Q: What chemical problem does this site on Ribonuclease 3 from Pseudomonadota pose?

A: Its largely helical surface mixes greasy side chains with polar and charged ones. A binder has to cover the former while leaving the latter a partner or access to water. All structures and outcomes here are computed, not measured.

Q: The target sequence is: MKILGQNIEWSRSALLDQALTHRSVGKKNNERLEFLGDSILSLVISNLLYQKYSNLTEGELSRLRSQLVKGKTLAEVARHYQLGPSIKLGQGEIKSGGVNKSSVLADAVEAIFGAVLLDQGYEVAKRFIEQVMTPWLDKVNPSVIKKDAKSQLQEMLQQQGLELPVYQLLEEIETDQMTQFKVLCHVQTLDLSIESKGSSIKKAEQSAANKMIEALELQ

The starting design, a 64-residue minibinder with two helices, is: MTPEELFKKYFKLLGKAAREGSEESLDELYKFYKENEELIKESFEYYIEHLDEFIKEFEKEQNQ

A model of the two together, with the target as the first chain:
Amino acid sequence: MKILGQNIEWSRSALLDQALTHRSVGKKNNERLEFLGDSILSLVISNLLYQKYSNLTEGELSRLRSQLVKGKTLAEVARHYQLGPSIKLGQGEIKSGGVNKSSVLADAVEAIFGAVLLDQGYEVAKRFIEQVMTPWLDKVNPSVIKKDAKSQLQEMLQQQGLELPVYQLLEEIETDQMTQFKVLCHVQTLDLSIESKGSSIKKAEQSAANKMIEALELQ
Amino acid sequence: MTPEELFKKYFKLLGKAAREGSEESLDELYKFYKENEELIKESFEYYIEHLDEFIKEFEKEQNQ
Repeated sequence: MKILGQNIEWSRSALLDQALTHRSVGKKNNERLEFLGDSILSLVISNLLYQKYSNLTEGELSRLRSQLVKGKTLAEVARHYQLGPSIKLGQGEIKSGGVNKSSVLADAVEAIFGAVLLDQGYEVAKRFIEQVMTPWLDKVNPSVIKKDAKSQLQEMLQQQGLELPVYQLLEEIETDQMTQFKVLCHVQTLDLSIESKGSSIKKAEQSAANKMIEALELQ
Repeated sequence: MTPEELFKKYFKLLGKAAREGSEESLDELYKFYKENEELIKESFEYYIEHLDEFIKEFEKEQNQ
């Protein structure tokens, strides 16, 4: 059976059906497969990038991986392979945008990767993900990977004529295992705030900036 | 838990899920991820630095 442009001989076709079932339908849906798919996608893409770009830092590889696995990219993959009509939706979700939502499409792509992993194992899932994602991997622009999240957010806001983000340390959190810092990223003109944590103030700010970028891109 | 201990267990659980394909193995992996989600995301640089070791742990577990 062809899915995302590739043939898979499913042992358990119910896994594919579940991967294509949005949470709005009921309890048996794609959420857990999506989680699994996110995990294996990250592993496969990280390995490909590490091998392909041996001269990049871990920070640069992290930024490049984020570009390839983010919801916007996965939604593009879904649209390229016309996945939308195959996704089962509940009535309320159909009324609120359905398969036109990038999040619905992206979740289904990840869920399919998880389903292939469970049904066919790692080697098949690895090749499947590689074949599906290679066109996007090949289009990667090296200049994008040189910008950290804070710098990227600043440029996005400047291009829209908006004020720069403000970062505020909210809390230092101690756990049995480590100390974490909680920070707020605030964009005043949008009245939008996002919190995140990190092992240093700088890491927490980068994490919050990245979440803000994702939120702005999904609007 | 150290980043080494975190990812060693994470990749063992992922390999187990791939090998068994069961609801129980998926639930175990899911619970571990949710309990450690922010640390996993934060420790990505450590993960990349030691990627070959964690791939070997995953493959070893998958092939049991």

Each step mutates the reference, meaning the best binder so far. Does Y47->K retain, exceed or fall short of the starting design's binding?

A: It is predicted to retain it. The tyrosine lies against target L43 and S46, whereas the lysine makes a backbone hydrogen bond with target E58. Contacts also shift elsewhere, and gains may offset losses. The reference stays.

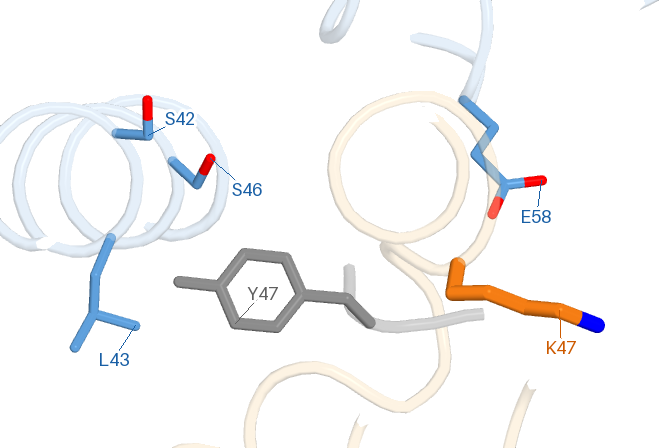
Y47->K near target L43, S46 and E58, with the old side chain gray, the new one orange and target residues blue. Dashes in these pictures mark polar contacts in a single prediction; the text goes by what most predictions agree on, which may be fewer bonds.

Q: With L26->I and I48->L, would the binder hold on more firmly?

A: Yes, according to the prediction, and both are carried forward. Binder residue 26 moves from target L36 to R32, while residue 48 keeps target E58 and trades Y50 for L61. Binder E23 also reaches target R32. Altered branching may improve the fit, but neither mutation can be credited alone.

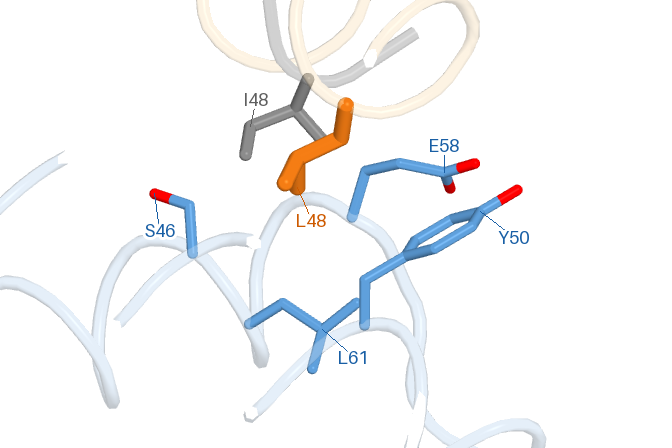
I48->L among target S46, Y50, E58 and L61.

Q: How do G21->K and E45->T affect the bound state?

A: They are predicted to destabilise it, so neither is kept. Binder G21, in a loop, grazes target L118, and binder E45 rests against target E58. The variant cannot be placed reliably, so its contacts offer no explanation.

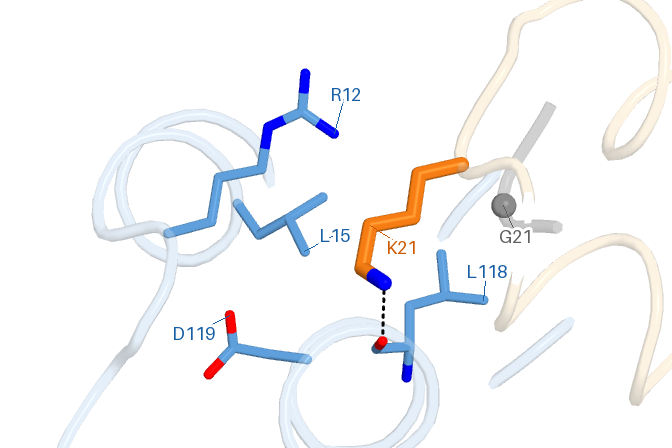
G21->K near target R12, L15, L118 and D119.

Q: What is the expected outcome of E45->Y?

A: Probably diminished binding, and the reference stays. An aromatic ring replaces the glutamate beside target E58, and the binding arrangement becomes uncertain. Removing one of two neighbouring acids is evidently no guarantee of improvement.

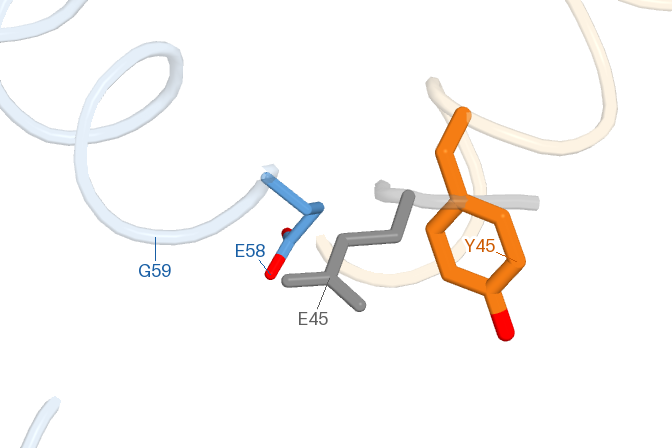
E45->Y beside target E58 and G59.

Q: Does the variant with L29->A and E59->Q match, exceed or fall short of the reference?

A: Its predicted binding far exceeds it, making this the new reference. Binder E59 sits near the like charge of target E123; neutral glutamine instead hydrogen-bonds to that residue and touches target Y122. Binder A29 still meets target F35, now joined by binder L14. Binder F44 gains target S46 and E58, and binder E49 no longer sits close to the latter's charge. Reduced repulsion plausibly helps, although the mutations' contributions cannot be separated.

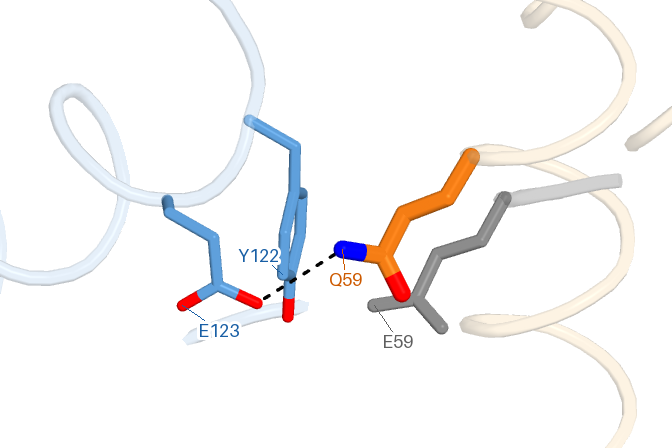
E59->Q beside target Y122 and E123.

Q: Would Q62->Y give a firmer hold?

A: No, the modelled hold is much weaker, and the mutation is dropped. Binder Q62 hydrogen-bonds to the target backbone at L117 and Y122, while tyrosine merely leans on target G121. Binder L51 and I55 also lose contact with target S46 and N47, respectively. The amide seems to suit this backbone in a way the ring cannot.

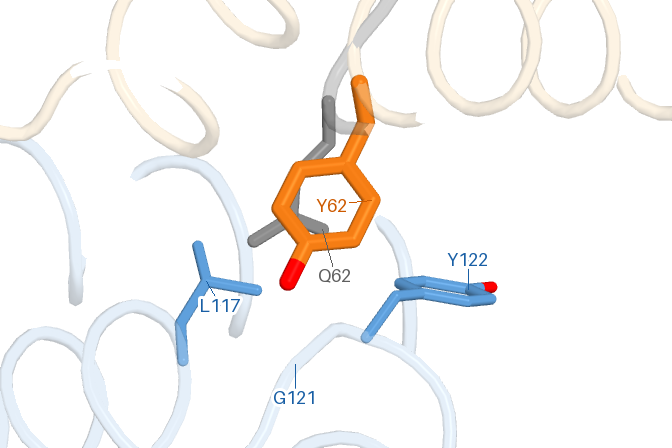
Q62->Y near target L117, G121 and Y122.

Q: What do A29->W and I55->T do to the bound state?

A: They strongly destabilise it in the prediction, so the reference stands. Binder residue 29 leaves target F35 for L36 and S39, and binder L14 loses that ring too. Binder I55 nestles against target L43, N47 and Y122, whereas threonine offers only a hydrogen bond to N47. Added bulk, lost hydrophobic cover or both could be responsible.

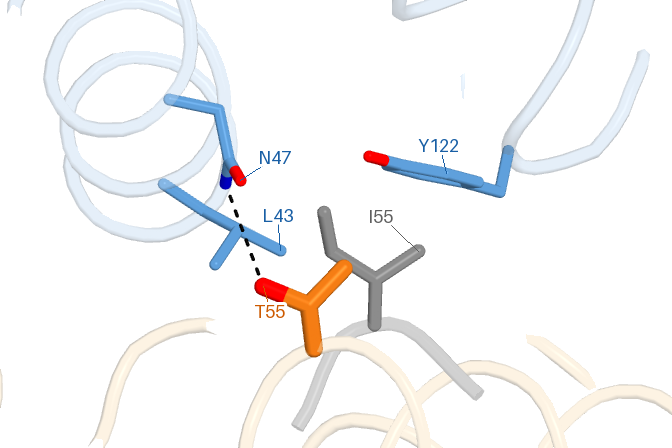
I55->T among target L43, N47 and Y122.

Q: What should be expected from A18->L and Q62->W?

A: Probably greatly diminished binding; neither is kept. In the reference, binder A18 touches target L117 and binder Q62 bonds to the target backbone. No dependable arrangement emerges for the variant, so crowding by the larger side chains is only a guess.

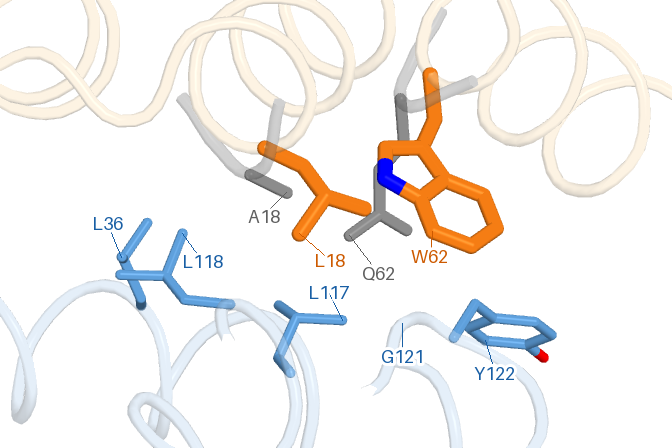
Q62->W and A18->L near target L36, L117, L118 and Y122.

Q: How does Y30->K measure up against the reference?

A: It exceeds it in predicted binding and is carried forward. Both side chains lie against target F35, and binder L48 loses its contact with target E58. Lysine's carbon chain may cover the ring while its charge stays hydrated, but the contacts do not explain the gain.

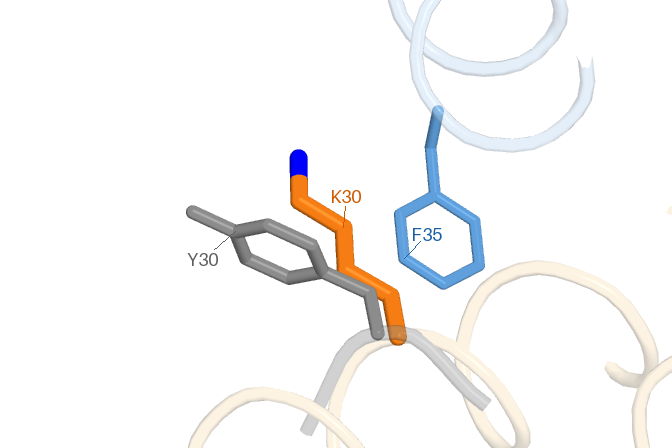
Y30->K beside target F35.

Q: Would the binder grip more firmly with E23->Q?

A: No, far less firmly in the prediction, so the glutamate stays. Both side chains touch target R32, but only glutamate forms a salt bridge with it. Their shapes are so similar that the lost charge is the likely cause.

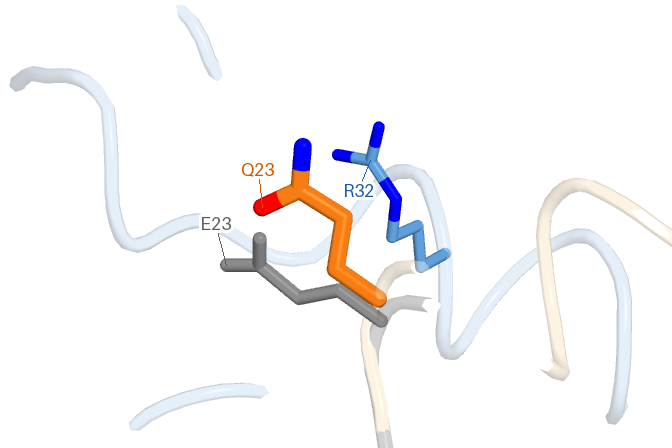
E23->Q beside target R32.

Q: How would you characterise the impact of A17->L and F44->Y?

A: The modelled bound state is greatly destabilised, and both are discarded. Binder A17 just brushes target L36 and L118, while binder F44 sits among target S46, E58, L61, S62 and R65. Either place may lack room for extra atoms, but the variant's placement is too uncertain to tell.

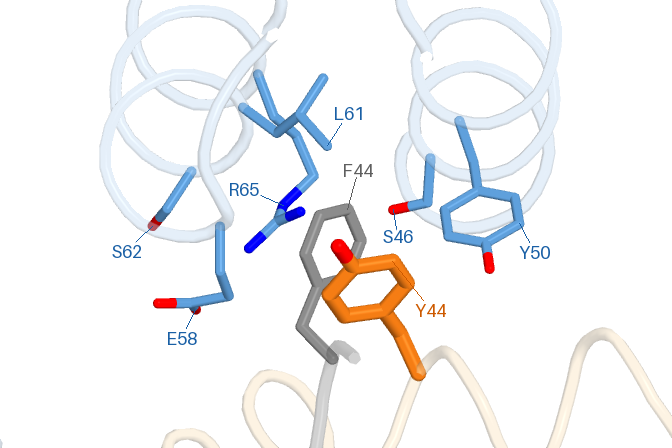
F44->Y among target S46, E58, L61, S62 and R65.

Q: What is the likely result of A18->H and I26->K?

A: Much weaker binding is expected, leaving the reference unchanged. Binder A18 contacts target L117, and binder I26 contacts target R32. Histidine could crowd the leucine and lysine could repel the arginine, though no trustworthy complex supports either idea.

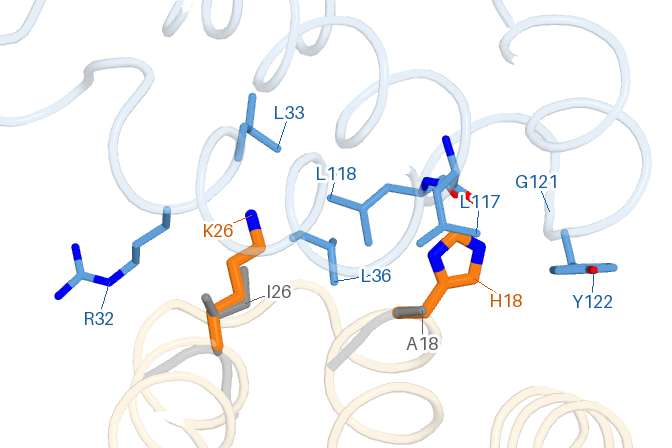
A18->H and I26->K, laid onto the earlier design's pose, near target R32, L36, L117 and L118.

Q: With G21->Y and D27->Y, is the reference's binding retained, exceeded or reduced?

A: The prediction falls far short, and neither is kept. Where glycine only skims target L118, binder Y21 contacts target R32, L33, L36 and L118, hydrogen-bonds to Q18 and makes a backbone hydrogen bond with R32. However, binder Y27 finds no steady partner, the salt bridges from binder D27 and E23 to target R32 vanish, and binder A18 leaves target L117. The new contacts apparently cannot repay those losses.

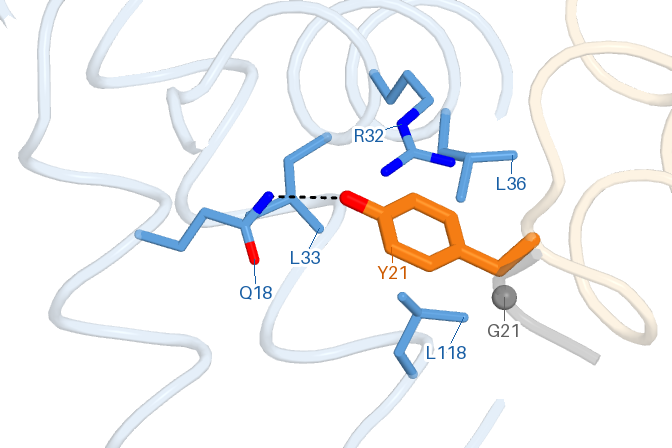
G21->Y among target Q18, R32, L33, L36 and L118.

Q: Would Y33->L make the binder hold more firmly?

A: Yes, as modelled, and it joins the reference. Leucine touches target F35 as tyrosine does, while binder E42 loses contact with target G198. A smaller, wholly nonpolar side chain may fit the ring better, but the contacts alone do not show why.

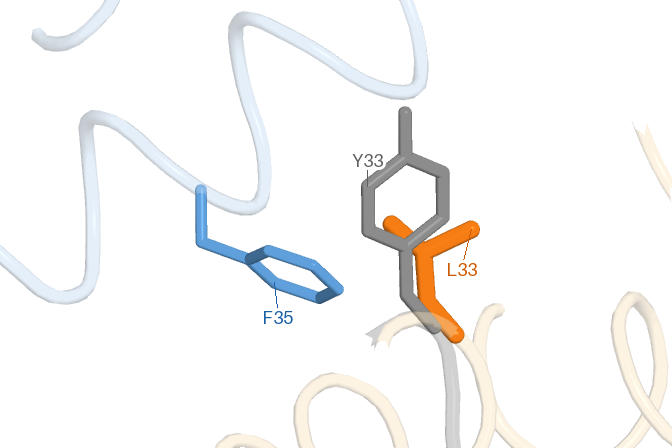
Y33->L beside target F35.

Q: How does the bound state respond to R19->K and I26->F?

A: It is predicted to be much less stable, so both are dropped. Neither side chain at binder position 19 has a lasting target contact. Binder F26 meets target R32 and L36, as I26 now does, while binder L51 loses target L43. These small changes do not readily explain so large a decline.

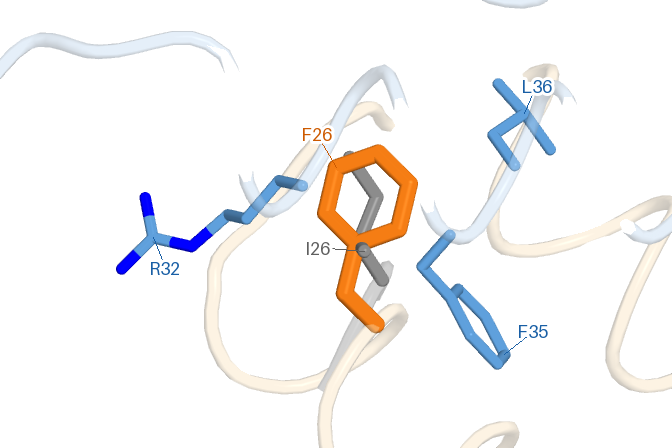
I26->F near target R32, F35 and L36.

Q: What is expected when I26->F comes with Q59->L?

A: Probably far poorer binding, and the reference stays. Binder F26 again meets target R32 and L36. Binder L59 keeps target Y122 but cannot hydrogen-bond to E123. Despite some new contacts elsewhere, binder Q62 loses its bond to target L117, and binder L51 again loses target L43. Being common to both steps makes phenylalanine a suspect, but it is never tested alone.

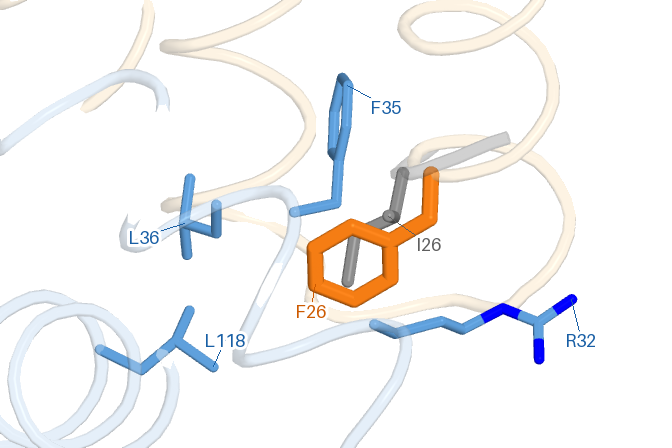
I26->F near target R32, F35, L36 and L118.

Q: Which design is best overall?

A: The one carrying L26->I, L29->A, Y30->K, Y33->L, I48->L and E59->Q. Its predicted binding is far better than the starting design's, and its interface is modelled with confidence.

Its sequence is: MTPEELFKKYFKLLGKAAREGSEESIDEAKKFLKENEELIKESFEYYLEHLDEFIKEFQKEQNQ

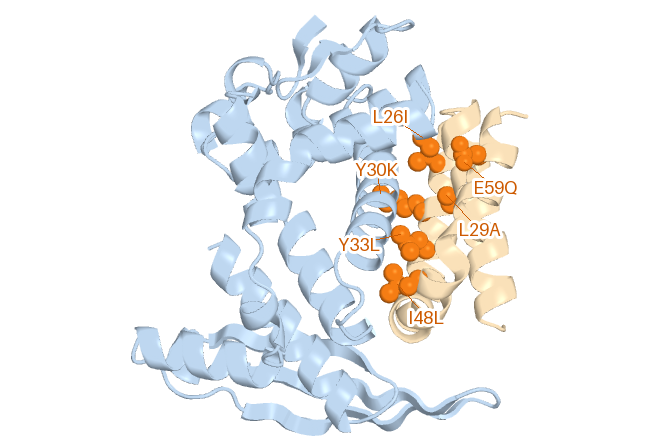
The final complex, with the target pale blue, the binder pale orange and side chains that differ from the start as orange spheres.

Q: What does this target want from a binder?

A: The predictions favor acids at binder positions 23 and 27, facing target R32, with the clearest evidence for E23. They also favor glutamines at binder positions 59 and 62, the first hydrogen-bonding to target E123 and the second to the target backbone at L117 and Y122.

The remaining interface is largely hydrophobic. Binder L14, A29, K30 and L33 surround target F35, with lysine and leucine preferred to tyrosine at 30 and 33. Binder I26 covers target R32 and L36, and binder F44 and L48 meet target S46 and L61. Binder F11, L51 and I55 gather on target L43, while binder A18 and F58 touch target L117.

The predictions argue against neutralising binder E23 or putting tyrosine at binder positions 45 or 62. Bulkier side chains at binder positions 17, 18, 21, 26, 29 and 44 also look risky, though that evidence comes only from paired mutations.